The surface that the binder covers on the YHS domain protein of a Saprospiraceae bacterium is built from short stretches of helix and the loops beside them, and mixes aromatic and aliphatic side chains with polar and charged ones. The binder is a nanobody, numbered sequentially along its chain rather than by an antibody scheme. All structures and outcomes described here are computational predictions of the interface, not measurements.

Target sequence: MHRLIYLISGLSFTMSLSFCQTSAEADFKKLNVDKNHLALRGYDPVSYFHQGPVQGNPNWTAIHAGITYLFVSGANRDTFALHPEKYVPAYGGWCAYAMSLKGQKVEVDPLTYKIVEGRLLLFYNKRATNTLKLWNQLPDPEFELLNKADDYWKKIQQDH

Starting nanobody: QVKLQESGGGLVQPGESLTLSCAVSVRISSFNIVGWYRQAPGKQREMVASIYNDGTTGYLDSVKGRFTVSRDNTKNTVKLQMNSLKPEDTAIYYCNALRLDGRKIEQYWGQGTQVTVSS

This is the structural model for those sequences.
Amino acid sequence: MHRLIYLISGLSFTMSLSFCQTSAEADFKKLNVDKNHLALRGYDPVSYFHQGPVQGNPNWTAIHAGITYLFVSGANRDTFALHPEKYVPAYGGWCAYAMSLKGQKVEVDPLTYKIVEGRLLLFYNKRATNTLKLWNQLPDPEFELLNKADDYWKKIQQDH
Amino acid sequence: QVKLQESGGGLVQPGESLTLSCAVSVRISSFNIVGWYRQAPGKQREMVASIYNDGTTGYLDSVKGRFTVSRDNTKNTVKLQMNSLKPEDTAIYYCNALRLDGRKIEQYWGQGTQVTVSS
Repeated sequence: MHRLIYLISGLSFTMSLSFCQTSAEADFKKLNVDKNHLALRGYDPVSYFHQGPVQGNPNWTAIHAGITYLFVSGANRDTFALHPEKYVPAYGGWCAYAMSLKGQKVEVDPLTYKIVEGRLLLFYNKRATNTLKLWNQLPDPEFELLNKADDYWKKIQQDH
Repeated sequence: QVKLQESGGGLVQPGESLTLSCAVSVRISSFNIVGWYRQAPGKQREMVASIYNDGTTGYLDSVKGRFTVSRDNTKNTVKLQMNSLKPEDTAIYYCNALRLDGRKIEQYWGQGTQVTVSS
């Protein structure tokens, strides 16, 4: 949801327009980004699809849907800009395992990931718990896990 | 803090049955999933059976129809009934409990109990 502030000068009244949390800010509360709307803790989203995640450089930046991404190179930034939907993490960047289990937004380790059907999935990896390992051990077919996570994520995106 | 303690392992002949039990030191209903893993020598730990807080269950394909997981929320126990045991079921069996806590995951393991099915 998006609201504008208008200041009307020349008339003897003040219109107080609150900046509602912009639709981008409301969406950001649903997303795994920091206070500056940086995704992936600054890891390069394109790098995941090649040689694995590498920390991006602030000199190469792109903004997509209000989210900031950093890149190791201008080439990766330009690749991202052409097709951002190919490289953005699934489920808002939240843990895919927890999303499939209960639709809960659980933090992730940017280095713990899997590319599944061209999608970047991220996982929790802390305190001897690695949900990528748990994901791979589930008896369910992987496409069913994806369907569960997709359904939960859709519900989260629709919740106001 | 949270403790999981397995019991019921042992040495059996092929075709025999065992019941594993896991005592949980806190309310078992506080976990999203509880269940059993096993690890044979030289192999990776694998999930054998799980039970979700809503009572649904999942099983490793090779144990479906032979193994049954259940829980007792009043006694805070998880059980694994293992029927028609085979030599390939020989492993250390671990009780496992997992819960989502805010933005984090808590996972707990027992020390394991040996199940040996003679060949």

The first trial combines L98I and I105V in CDR3, where L98 rests on the target's Y97 and I105 on its V106, Y124 and T129. Due to these mutations, the predicted interaction is reinforced, and the variant becomes the current lead. I98 now meets L134, V105 trades V106 for T131, and the binder's framework Y37 gains a hydrogen bond to Q137. Compact β-branched side chains may fit this surface better, although neither mutation can be credited alone.

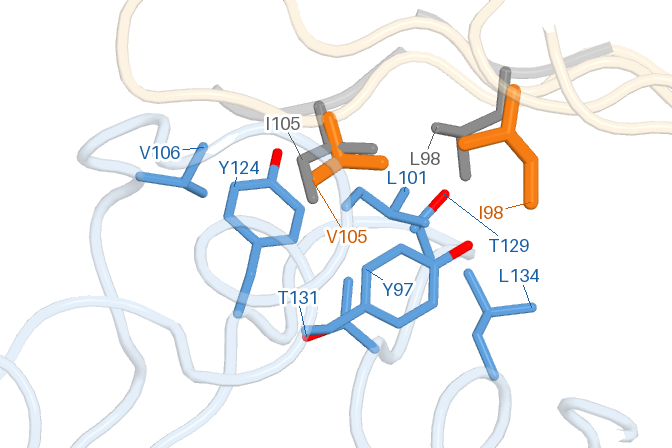
L98I and I105V near the target's Y97, Y124, T129, T131 and L134, with old side chains gray, new ones orange and target residues blue. Throughout, dashed lines are the polar contacts of just the one model drawn; the text goes by what most predictions agree on, which may be fewer bonds.

Y52A and Y59I follow in CDR2. Y52 lies against the target's L101 and L138 and hydrogen-bonds to D140, whereas Y59 only grazes P139. The variant's engagement with the target likely remains steady, and the current lead stands. A52 has no lasting contact and I59 stays marginal, suggesting that Y52 contributes less than its contacts imply.

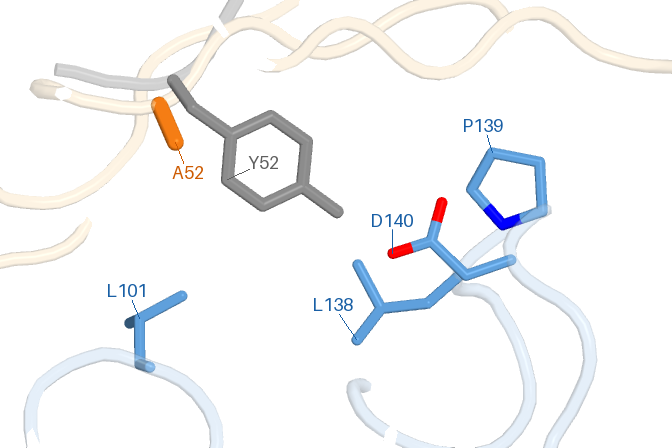
Y52A beside the target's L101, L138, P139 and D140.

Y59W enlarges the same residue at the fringe of the target's P139. Predicted binding worsens, so the mutation is dropped. W59 is still peripheral, but the binder's M47 loses P139, and Y52 moves onto that proline and gives up its hydrogen bond to D140. The indole may unsettle its neighbours while adding nothing itself.

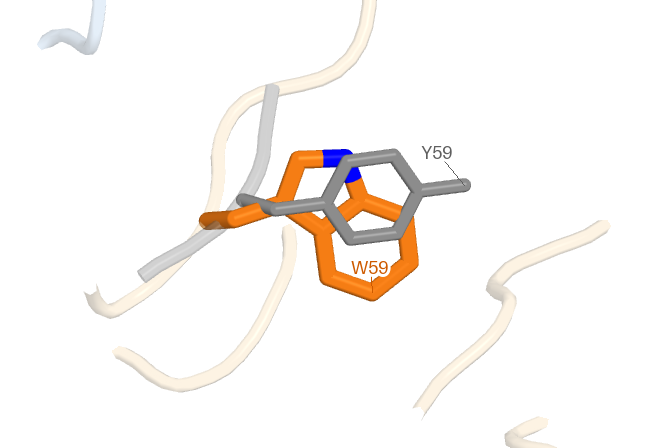
Y59W, with no target residue close enough to be drawn.

The next trial pairs G58T, at a CDR2 glycine that brushes the target's P139, with I98Y, at the isoleucine against L134. In silico, affinity declines sharply relative to the current lead. No reliable pose emerges; added bulk at either site could be responsible.

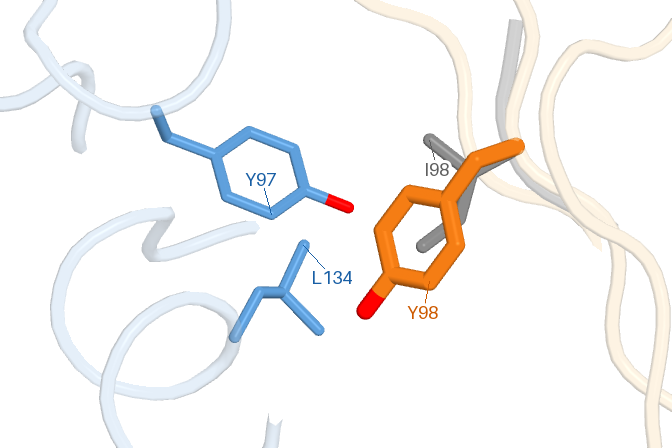
I98Y near the target's Y97 and L134, with the variant laid onto the earlier design's pose.

Y59R again alters the residue skirting the target's P139, this time alongside R103P in CDR3. R103 lies on W94 and K105, despite sharing the lysine's charge, and hydrogen-bonds to the K105 backbone, while its own backbone pairs with that of E107. The model suggests that these mutations leave affinity far lower than before. R59 remains marginal, and P103 keeps only the E107 pairing. Proline may strain the loop or leave W94 uncovered, but Y59R could share the blame.

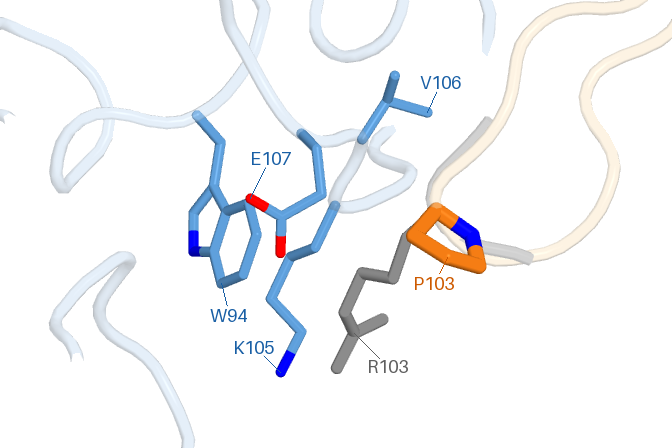
R103P beside the target's W94, K105, V106 and E107.

I33L reshapes a CDR1 residue that sits against the target's L101. The predicted consequence is strengthened binding, and the variant becomes the current lead. L33 itself only skims Y97, L101 and L138. Elsewhere, the binder's Y37 settles against Q137, M47 against L138 and Q107 against L134, which I98 releases in this model. The benefit therefore seems indirect, perhaps a better seating of the whole face.

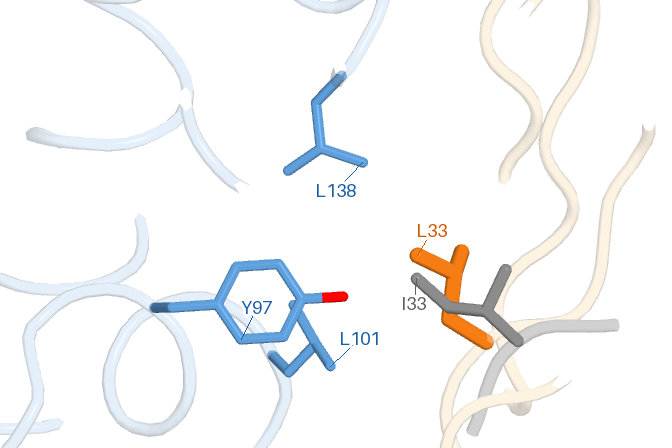
I33L near the target's Y97, L101 and L138.

N32D in CDR1 and D101S in CDR3 change residues with only glancing contacts, N32 with the target's L101 and K102, and D101 with Q104. With this pair, the modelled interaction is reinforced, and both mutations pass into the current lead. D32 presses against K102 and forms a salt bridge with it, while S101 remains peripheral. The charge pair is the likelier cause, though it is not tested alone.

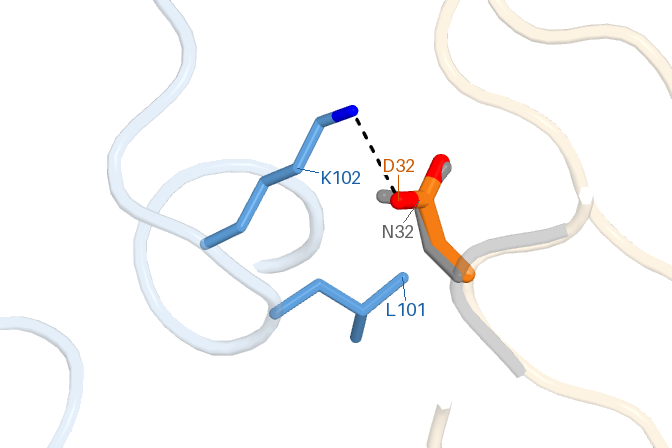
N32D beside the target's L101 and K102.

D32W and R103Y place aromatic rings at the aspartate paired with the target's K102 and at the arginine lying over W94 and K105. Engagement with the target likely fades, and the variant is set aside. W32 contacts L101 and K102 and hydrogen-bonds to the L101 backbone, but cannot form the salt bridge. Y103 keeps the packing and the E107 pairing but loses the hydrogen bond to K105. The added nonpolar contact apparently fails to repay these polar losses.

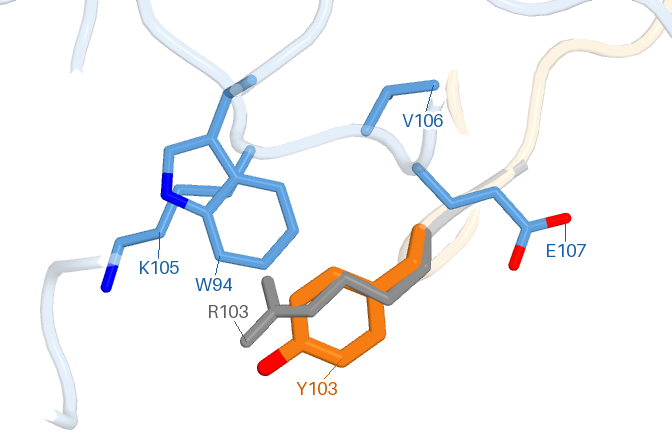
R103Y beside the target's W94, K105, V106 and E107.

L100Y and G102Q both enlarge CDR3 residues. L100 nestles among the target's A98, L101, K102 and Q104, and the G102 backbone hydrogen-bonds to Q104. Predicted binding worsens greatly, and the current lead is kept. The complex cannot be placed with confidence. Tyrosine may overfill the leucine's site, or the loop may need glycine's flexibility.

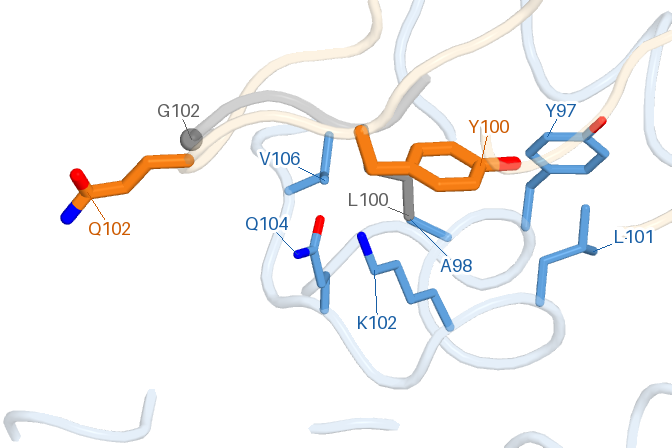
L100Y and G102Q near the target's A98, L101, K102 and Q104.

L100D puts a charge at that same leucine and comes with K104F. The binder's K104 forms a salt bridge with the target's E107 and rests on Y124, close to the like-charged K126. Computed affinity falls far below that of the current lead, and no dependable pose is found. Burying a carboxylate against A98 and L101 would be costly, as might losing the salt bridge.

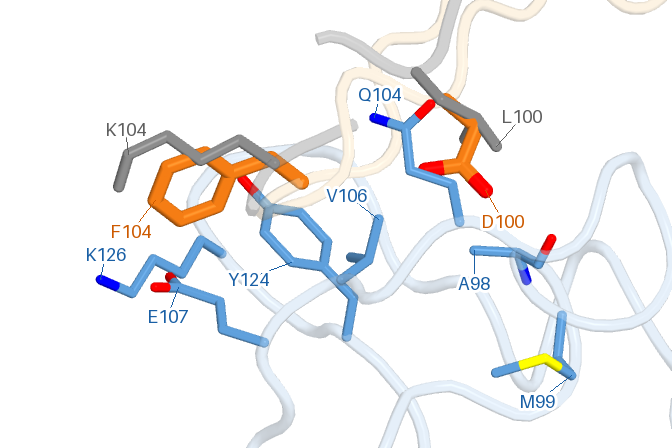
L100D and K104F near the target's A98, Q104, E107, Y124 and K126, with the variant laid onto the earlier design's pose.

G58A adds a methyl group to the glycine bordering the target's P139. The model suggests that this leaves affinity about where it was, so the glycine stays. A58 and the binder's Y52 both come to rest against D140, but nonpolar contact with a carboxylate probably offers little.

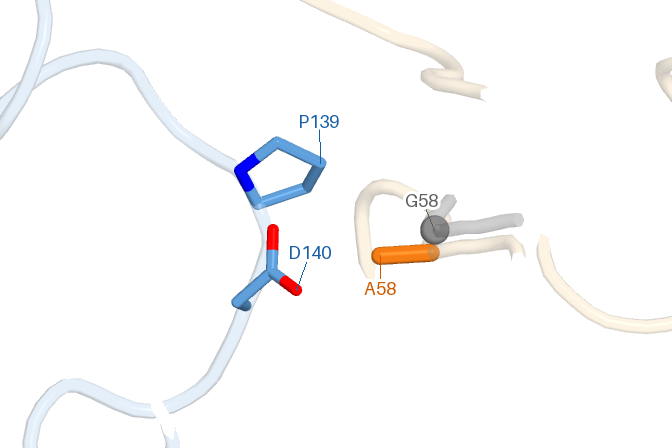
G58A beside the target's P139 and D140.

R103K keeps the positive charge at the residue spanning the target's W94 and K105. The predicted consequence is preserved binding, and the current lead is unchanged. K103 retains W94 and the backbone pairing with E107 but withdraws from K105. Those K105 contacts seem dispensable, perhaps because charge repulsion offsets them.

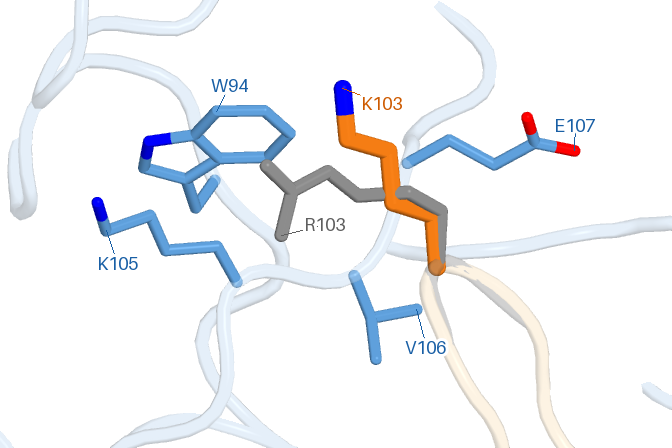
R103K beside the target's W94, K105, V106 and E107.

K104E reverses the charge that pairs with the target's E107, while V105M lengthens the valine lying on Y124, T129 and T131. Due to these mutations, the predicted interaction is undermined, and neither is retained. E104 bridges to K126 instead and hydrogen-bonds to Y124, and M105 extends to Y97. These richer contacts do not explain the decline; possibly E107 is the better partner, or methionine crowds the site.

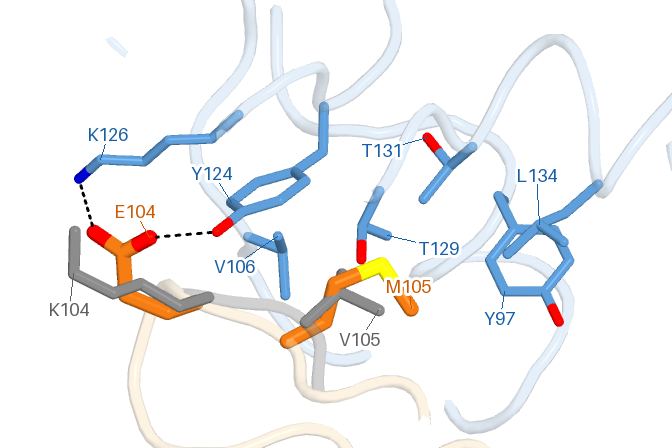
K104E and V105M near the target's Y97, Y124, K126, T129 and T131.

V105R alone replaces the valine on the target's Y124, T129 and T131. Engagement likely fades severely, and the mutation is discarded. The model finds no convincing pose, suggesting that a long, charged side chain cannot be housed among this ring and these threonines.

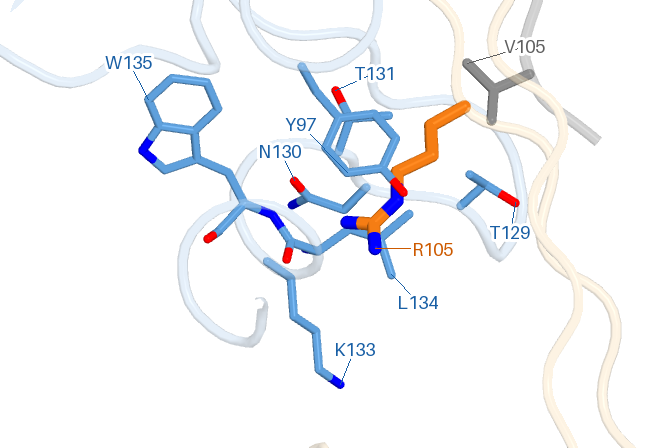
V105R near the target's Y97, T129, T131 and L134, with the variant laid onto the earlier design's pose.

I98Y returns with L100S. In the current lead, I98 touches the target's L134, and L100 sits among A98, L101, K102 and Q104. Predicted binding worsens, so the current lead stands. Y98 reaches Y97, L101 and L134, showing that a tyrosine here can be compatible with a bound pose. S100 keeps Q104 and forms a backbone hydrogen bond to K102 but leaves A98 and L101, while the binder's V105 shifts from T131 to V106. Losing the leucine's packing plausibly outweighs what the ring adds.

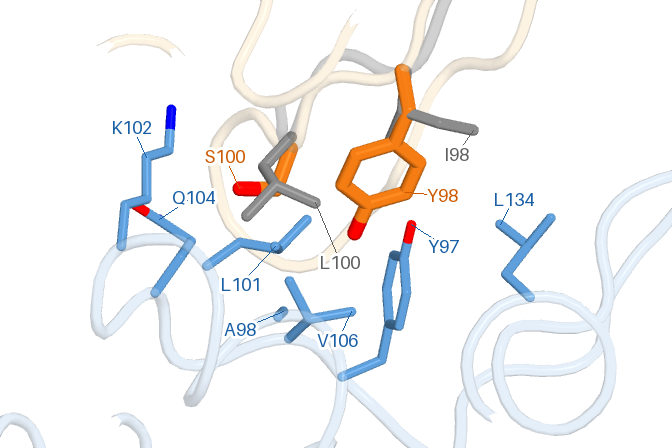
I98Y and L100S near the target's Y97, A98, L101, K102, Q104 and L134.

The best design overall carries N32D, I33L, L98I, D101S and I105V. Its interface is modelled with confidence, and it is predicted to bind far better than the starting nanobody.

Final nanobody: QVKLQESGGGLVQPGESLTLSCAVSVRISSFDLVGWYRQAPGKQREMVASIYNDGTTGYLDSVKGRFTVSRDNTKNTVKLQMNSLKPEDTAIYYCNAIRLSGRKVEQYWGQGTQVTVSS

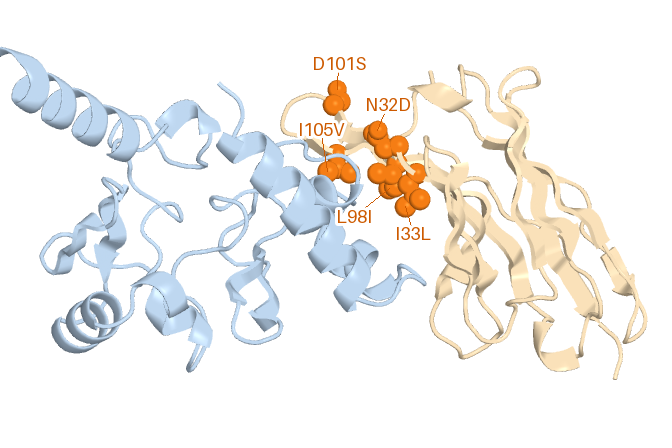
The whole final complex, with the target pale blue, the binder pale orange and the side chains that differ from the start as orange spheres.

The predictions favor an interface carried mainly by CDR3, with modestly sized aliphatic side chains: isoleucine at binder position 98 against the target's L134, leucine at 100 against A98 and L101, and valine at 105 against Y124, T129 and T131. Glycine at 102 and arginine or lysine at 103 maintain backbone hydrogen bonds to Q104 and E107, with residue 103 also covering W94. Complementary charges appear useful, namely aspartate at 32 for K102 and lysine at 104 for E107. Leucine is preferred to isoleucine at 33, supported by the binder's Y37 and M47 on the target's Q137 to P139, whereas the CDR2 changes tried offer no gain. The predictions argue most directly against arginine at 105 and tryptophan at 59. On the weaker evidence of paired mutations, they also discourage aromatic or polar replacements at 100, tyrosine at 98, proline at 103 and the removal of either salt bridge.